Client: The target is a phenylacetic acid degradation-related protein from Actinomycetes, possibly a single domain of it: MSVSVEGTYQPYQPVICRRVSDFDWVADALDSGVPWVHSSGVVVDEVEATRAVCRLPDRPELHNHVGGPHAAMIFGLAETASGAVGLAAFGATAERAVPLVVTSTIHYRALARGPLTAEAVLARPAAEVLAELDAGTRPEFTVDVTVRDGQGKDCATVTVVWTLKPVRDRASAPQGD

The starting design is a 78-residue minibinder: NMEAEFEQEGMDIKVKVTKEELDDGYVKYTAHVTAIYKGKTYKETATRTAPKGDPSARGKIIIAIYIAIHKIKEIINN

A model of the two together, with the target as the first chain:
Amino acid sequence: MSVSVEGTYQPYQPVICRRVSDFDWVADALDSGVPWVHSSGVVVDEVEATRAVCRLPDRPELHNHVGGPHAAMIFGLAETASGAVGLAAFGATAERAVPLVVTSTIHYRALARGPLTAEAVLARPAAEVLAELDAGTRPEFTVDVTVRDGQGKDCATVTVVWTLKPVRDRASAPQGD
Amino acid sequence: NMEAEFEQEGMDIKVKVTKEELDDGYVKYTAHVTAIYKGKTYKETATRTAPKGDPSARGKIIIAIYIAIHKIKEIINN
């Protein structure tokens, strides 16, 4: 799904012949809604109901002192992939809950070089989290992320714990992601 | 105002986004979605707010559109 806020309709947009999947909007929402995602160049390659794959480009400005991706950029890639899963699973709750990161654990497993991918998977069924939110609680959900290099070598493993914080009352403006 | 048209899962979807400046320096974006599915018309809306001039507002608008479409899918699938 693609929408222009400038009101400029790309006249060559392939709206009439193009099918849009349930999750195509996630990449645009992240790139447009999270300035760090846009500036870092992290892209969403795949999104499914409980899984996402994101990629960090190999850019010199993202490197550490030995020419590999900075450790903070590896974490940022993983956190972004976890957010893509969160949007796919819980984006429909955005009028009534704000997703927030609670805690994260990262283990750097190997020296990273070149472009990286992060595969994120929701740890428990989305329906359980939604039922807890509907019951009036502030649920948490965990996303497990594996970061790999171009040869498929595991470079980091990450666990990101999110919460869905209910929006208080009507007087409070909904918070954006 | 912004408009878009596309097809998704057998639905012909039209989107119109309107905005309203609020008293506190925020802008309220409303996604108005009309879907035609198997000859029937469905309409839903959803809203998101952002500070005026927020560079991330487009992402919130995309989410509002998704929410409205999701509401329509829930109606169709019940």

Where do they meet?

Consultant: Every structure and binding outcome here comes from computation, and none from measurement. The binder's helix lies across target Trp25, Asp28, Ala29, Gly91 and Ala92. Its first strand pairs with the target backbone at Val20, while binder Lys71 and Lys73 form salt bridges with target Glu95 and Asp22, respectively. Each variant is compared with the template, meaning the best design so far.

Client: What does Thr49Phe do to the binder?

Consultant: It is predicted to improve binding and becomes the template. On the fourth strand, threonine only grazes target Ala173 and Pro174, and phenylalanine only grazes Gln175. Binder Arg58 also loses a hydrogen bond to target Ser32, so the contacts do not explain the gain.

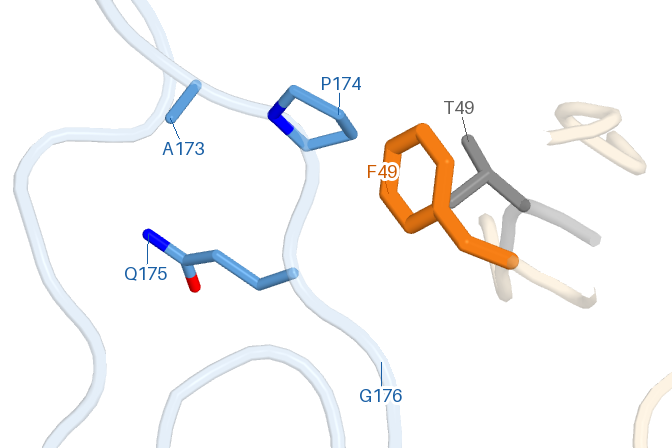
Thr49Phe near target Ala173, Pro174 and Gln175, with the old side chain gray, the new one orange and target residues blue. Throughout, dashed lines are the polar contacts of just the one model drawn; the text counts only contacts that most of the models share.

Client: What about Gln8Ile/Ile62Pro/Tyr66His?

Consultant: Predicted affinity holds level, so the template stays. Ile8 extends the first strand's packing from target Val20 to Ser21 and Asp22. In the helix, Pro62 keeps target Asp28 and Ala29 but leaves Trp25, to which His66 adds a hydrogen bond. The pose shifts, and binder Arg58 loses its salt bridge to target Asp28. Gains and losses may cancel.

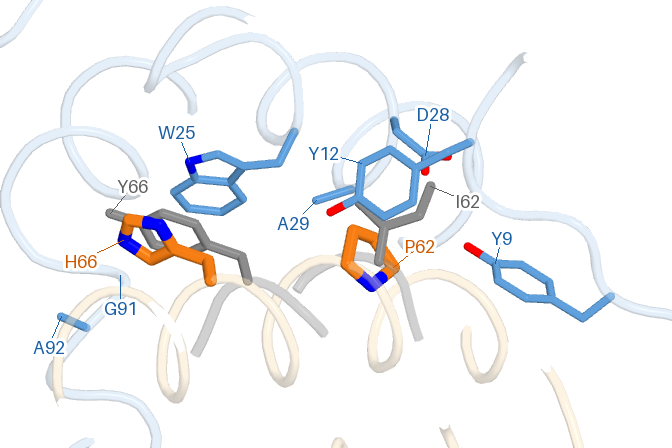
Ile62Pro and Tyr66His with target Trp25, Asp28, Ala29, Gly91 and Ala92.

Client: And Asp24Lys/His70Glu/Lys73Arg?

Consultant: This variant underperforms badly in silico. The pose moves, and Lys24, in a loop, finds no lasting partner. On the helix, Glu70 largely gives up histidine's packing against target Ala92, and Arg73 loses lysine's salt bridge to target Asp22 despite keeping the charge. Either loss could matter.

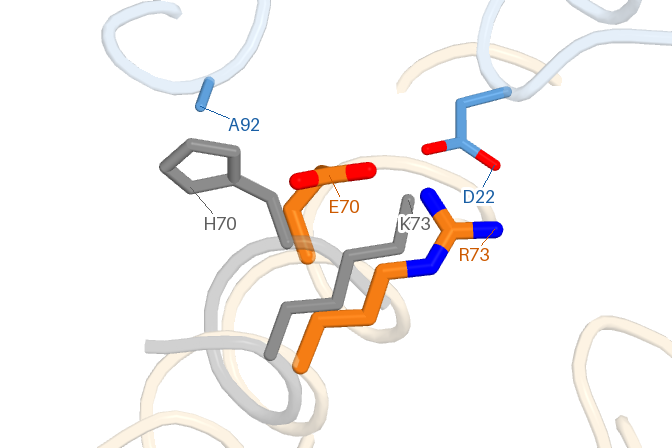
His70Glu and Lys73Arg beside target Ala92 and Asp22.

Client: How does Glu3Ala/Phe6Tyr/Phe49Met/His70Arg fare?

Consultant: Predicted affinity falls sharply. Position 3 stays clear of the target, Tyr6 trades a faint contact with target Val20 for packing on Val3, and Met49 merely brushes target Arg170. In the shifted pose, Arg70 leaves target Ala92, and binder Arg48 loses its hydrogen bond to target Ala94's backbone. Both replacements of His70 weaken the Ala92 contact, suggesting that its ring fits there, though neither is isolated.

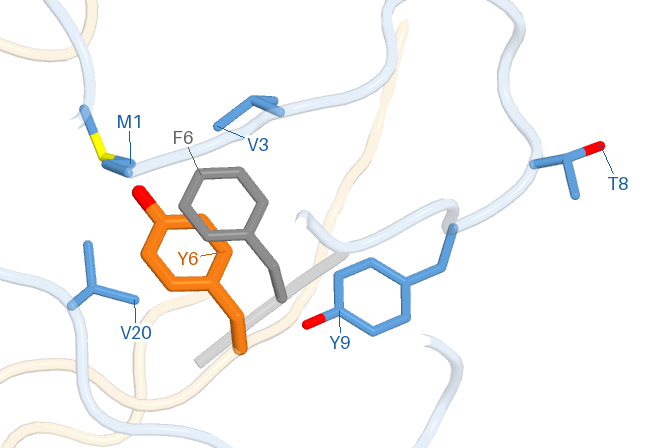
Phe6Tyr with target Met1, Val3 and Val20.

Client: What happens with Ala4Asn/Ala46Gly/Lys60Phe/Ile62Leu?

Consultant: It is predicted to impair binding severely. Asn4 and Phe60 have no steady partners, and position 46 still just skims target Glu95. Leu62 keeps target Asp28 and Ala29 but loses Trp25, and the pose shifts. Pro62 also leaves Trp25 without such a penalty, so the contacts offer no clear cause.

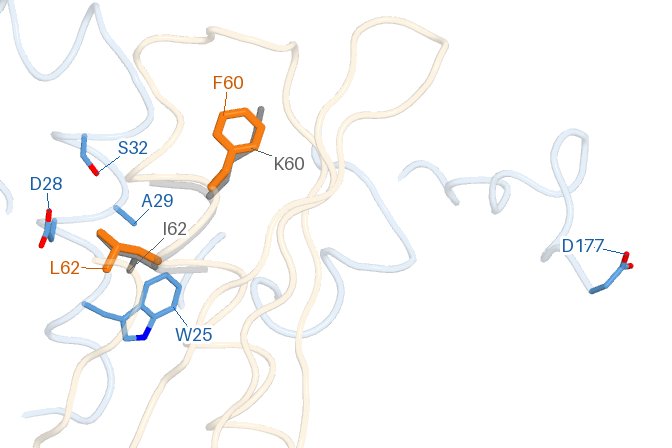
Ile62Leu and Lys60Phe with target Trp25, Asp28, Ala29 and Asp177.

Client: And Gln8Met/Asp24Trp/Ile62Gly/Tyr66Met?

Consultant: Predicted affinity drops steeply, and the binder has no reliable placement. Ile62 and Tyr66 both pack against target Trp25 in the template. Glycine removes one side chain and methionine replaces the other's ring, plausibly undermining that patch, but the edits at 8 and 24 may contribute.

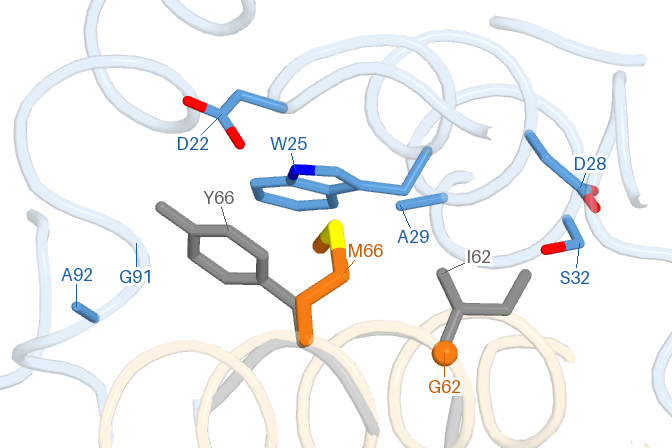
Tyr66Met and Ile62Gly laid onto the template's pose, near target Trp25, Asp28, Ala29 and Ala92.

Client: What about Tyr66Arg alone?

Consultant: That single edit is predicted to impair binding greatly, leaving the pose uncertain. Tyrosine covers target Trp25, Gly91 and Ala92. A long, charged side chain probably suits this mostly nonpolar surface poorly.

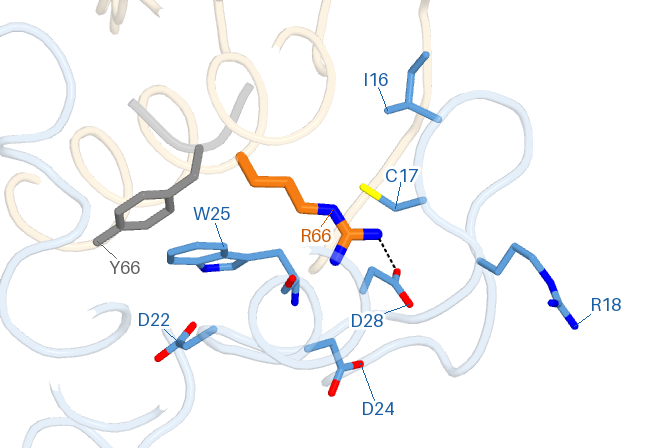
Tyr66Arg with target Asp22, Asp24, Trp25 and Asp28.

Client: And Gln8Ile alone?

Consultant: Predicted affinity is essentially unchanged. Both side chains rest against target Val20, so added hydrophobicity seems to buy little here.

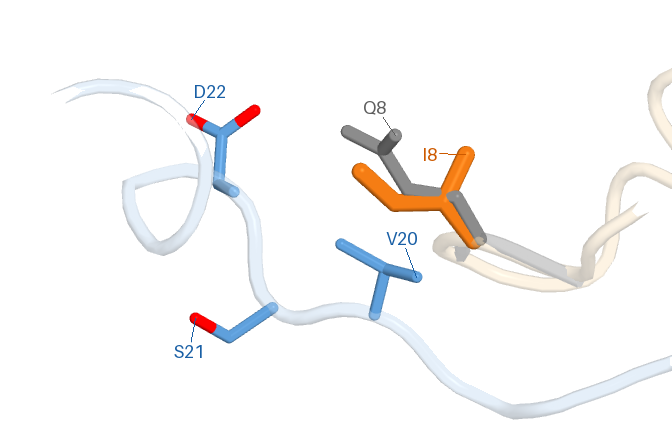
Gln8Ile beside target Val20, Ser21 and Asp22, with the old binder laid onto the new pose.

Client: How about Ser56Asn/Tyr66Trp/Ile67Lys?

Consultant: It underperforms by a wide margin in silico, with no dependable pose. In the template, Ser56 touches target Gly33, and Ile67 packs against target Ala92, Ala94 and Glu95. Tryptophan may be too bulky at 66, or lysine too polar at 67, but this variant cannot separate the causes.

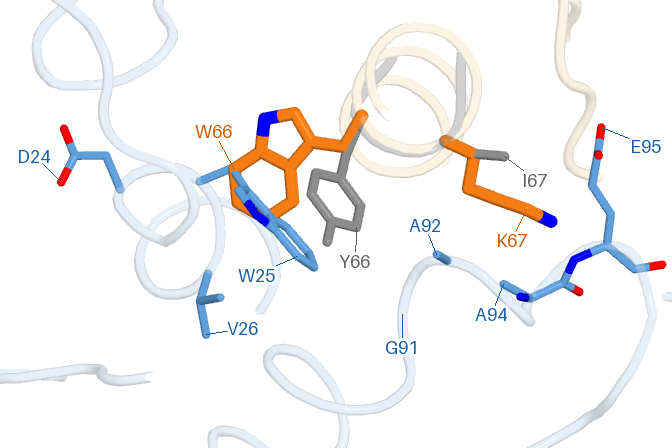
Tyr66Trp and Ile67Lys laid onto the template's pose, near target Trp25, Ala92, Ala94 and Glu95.

Client: What does Ile62Val do?

Consultant: It performs on a par with the template in silico. The pose shifts, yet valine still reaches target Trp25, Asp28 and Ala29. Isoleucine's extra carbon appears dispensable.

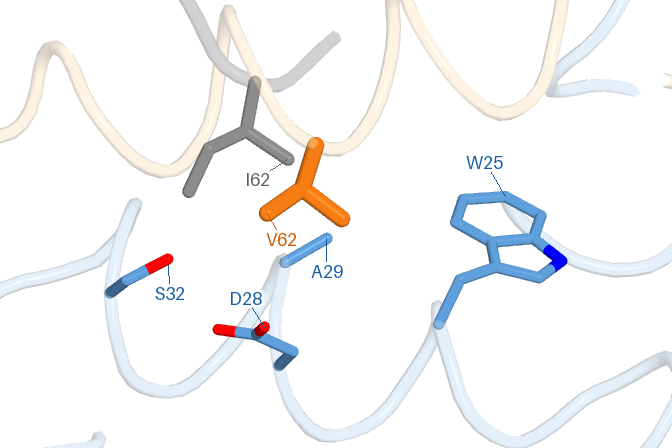
Ile62Val against target Trp25, Asp28 and Ala29.

Client: And Arg58Glu/Tyr66Glu/Lys73Arg?

Consultant: Binding is predicted to be far weaker, and no trustworthy pose emerges. Arg58 and Lys73 form the template's salt bridges to target Asp28 and Asp22. Glu58 could instead repel Asp28, while Glu66 puts a charge where a ring covers target Trp25. The blame cannot be apportioned.

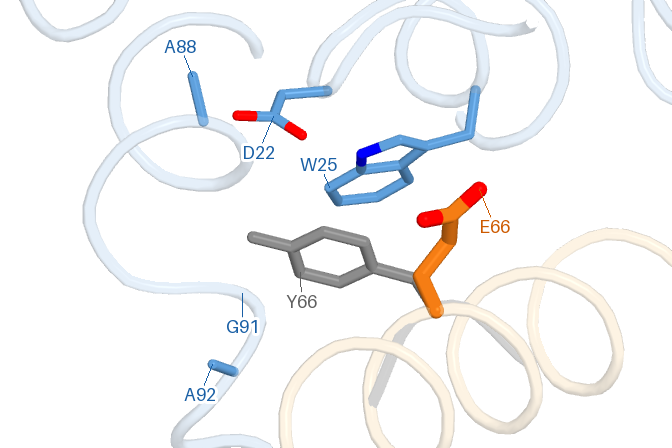
Tyr66Glu laid onto the template's pose, near target Trp25, Gly91 and Ala92.

Client: What about Glu9Ser/Ile62Pro/Tyr66His?

Consultant: Predicted affinity rises, and this becomes the template. Glu9, in a loop, sits near the like charge of target Asp22, whereas Ser9 hydrogen-bonds to it. Pro62 packs on target Asp28 and Ala29, and His66 keeps tyrosine's packing while hydrogen-bonding to Trp25. Binder Pro55 gains contact with target Pro35 and binder Gly59 forms a backbone hydrogen bond with target Ser32, though the Arg58 salt bridge goes. The same helix pair is neutral alongside Gln8Ile, which suggests that relieving the repulsion helps, at least in this combination.

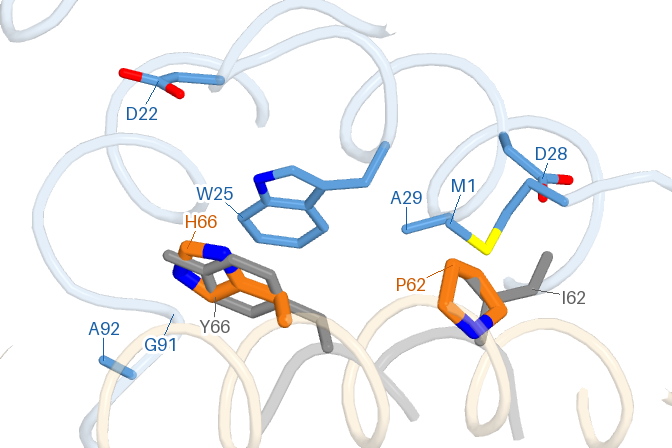
Ile62Pro and Tyr66His with target Asp22, Trp25, Asp28, Ala29 and Ala92.

Client: How does Gln8Ile/Ala46Gly/Arg48Met compare?

Consultant: There is no appreciable change in predicted affinity, so it is not kept. Ile8 packs on target Ser21 and Asp22 without glutamine's hydrogen bond. Gly46, like alanine, skims target Glu95, and Met48 stays against target Ala94 without arginine's bond to its backbone. Neither hydrogen bond looks essential.

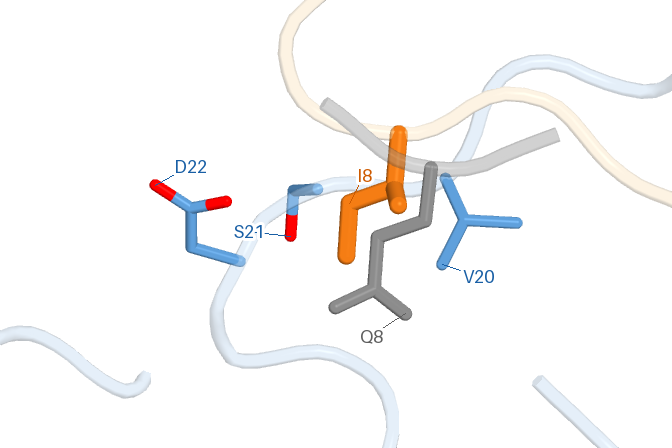
Gln8Ile beside target Val20, Ser21 and Asp22.

Client: And Ala46Gly/Arg48Met/Phe49Asp/Ile67Val?

Consultant: It outperforms the template in silico and replaces it. Positions 46 and 48 behave as in the previous variant. Phe49's packing against target Arg170 gives way to a salt bridge from Asp49, and the smaller Val67 keeps target Ala92 and Glu95. The pose shifts, with binder His66 leaving target Ala92. The new charge pair is a plausible source of the gain, but it is not isolated.

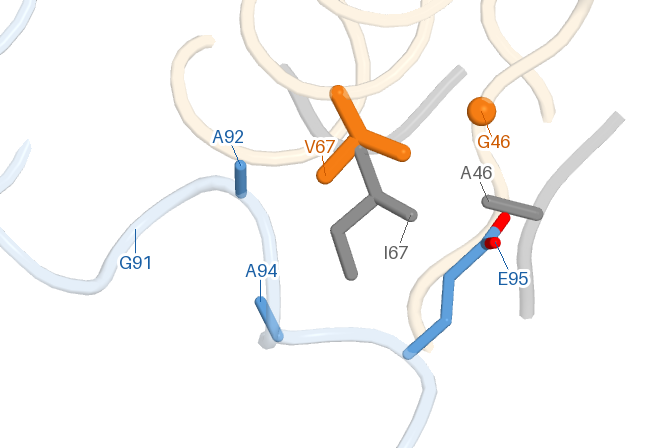
Ile67Val and Ala46Gly with target Gly91, Ala92, Ala94 and Glu95.

Client: What does Thr47Lys do?

Consultant: Predicted affinity stays about where it is. This strand position hydrogen-bonds to target Glu95 through its backbone, which either residue can supply, and lysine adds no salt bridge.

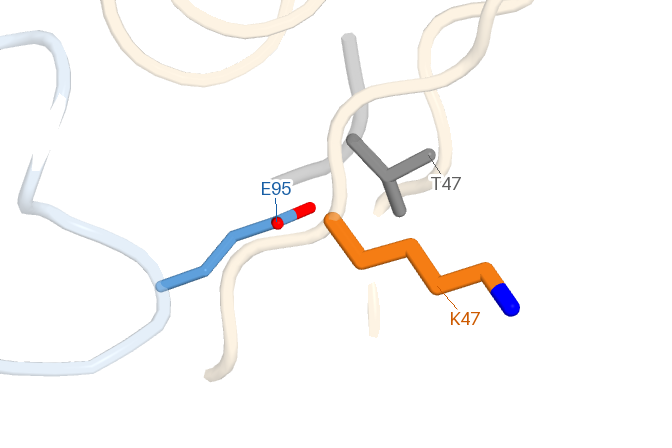
Thr47Lys beside target Glu95.

Client: And Lys19Gln/Asp24Arg/Ile63Val?

Consultant: The variant roughly ties in silico, and the template stands. Position 19 remains off the interface, and Val63 loosens the helix's packing on target Ala29. Target Arg170 loses its salt bridges to binder positions 24 and 49, while binder Ser56 gains contact with target Pro35. The tie cautions against giving those bridges too much credit.

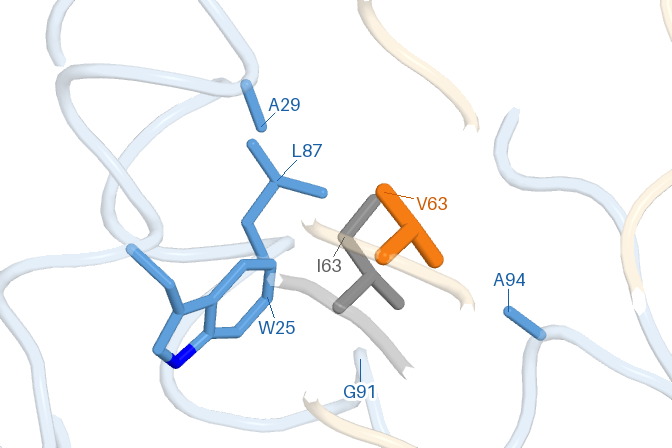
Ile63Val among target Trp25, Ala29, Leu87, Gly91 and Ala94.

Client: Which design is best overall?

Consultant: The one carrying Glu9Ser/Ala46Gly/Arg48Met/Thr49Asp/Ile62Pro/Tyr66His/Ile67Val. It has a confidently modelled interface and is predicted to bind far better than the start.

Its sequence is: NMEAEFEQSGMDIKVKVTKEELDDGYVKYTAHVTAIYKGKTYKETGTMDAPKGDPSARGKIPIAIHVAIHKIKEIINN

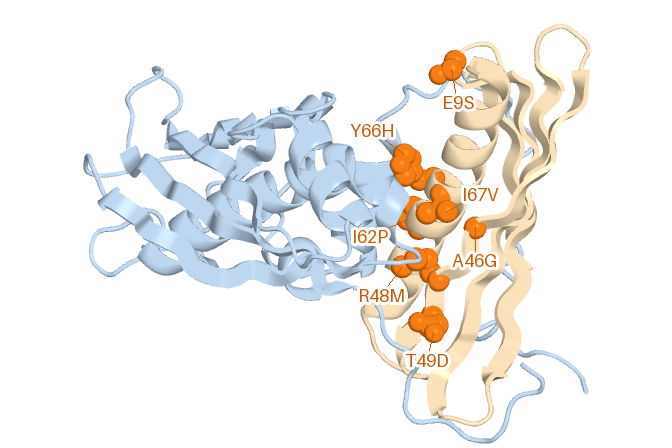
The final complex, with the target pale blue, the binder pale orange and side chains that differ from the start as orange spheres.

Client: So what does this target want from a binder?

Consultant: The predictions favor a helix with a modest ring at 66, tyrosine or histidine, against target Trp25 and Gly91. Around it they favor compact nonpolar residues: proline, isoleucine or valine at 62 over target Asp28 and Ala29, and valine or isoleucine at 67 by target Ala92. His70, Lys71 and Lys73 are worth keeping for target Ala92, Glu95 and Asp22, respectively.

At the edges, the favored design makes backbone hydrogen bonds from binder Glu7 to target Arg18 and Val20, from binder Gly59 to target Ser32, and from binder Thr47 to target Glu95. A small, uncharged hydrogen-bonding residue at 9 suits target Asp22. Aspartates at 24 and 49 complement target Arg170, though they appear optional.

The clearest thing to avoid is arginine at 66. Variants with glutamate, methionine or tryptophan there, glycine or leucine at 62, lysine at 67, a charged replacement for His70 or arginine at 73 are also strongly disfavored, but always alongside other edits.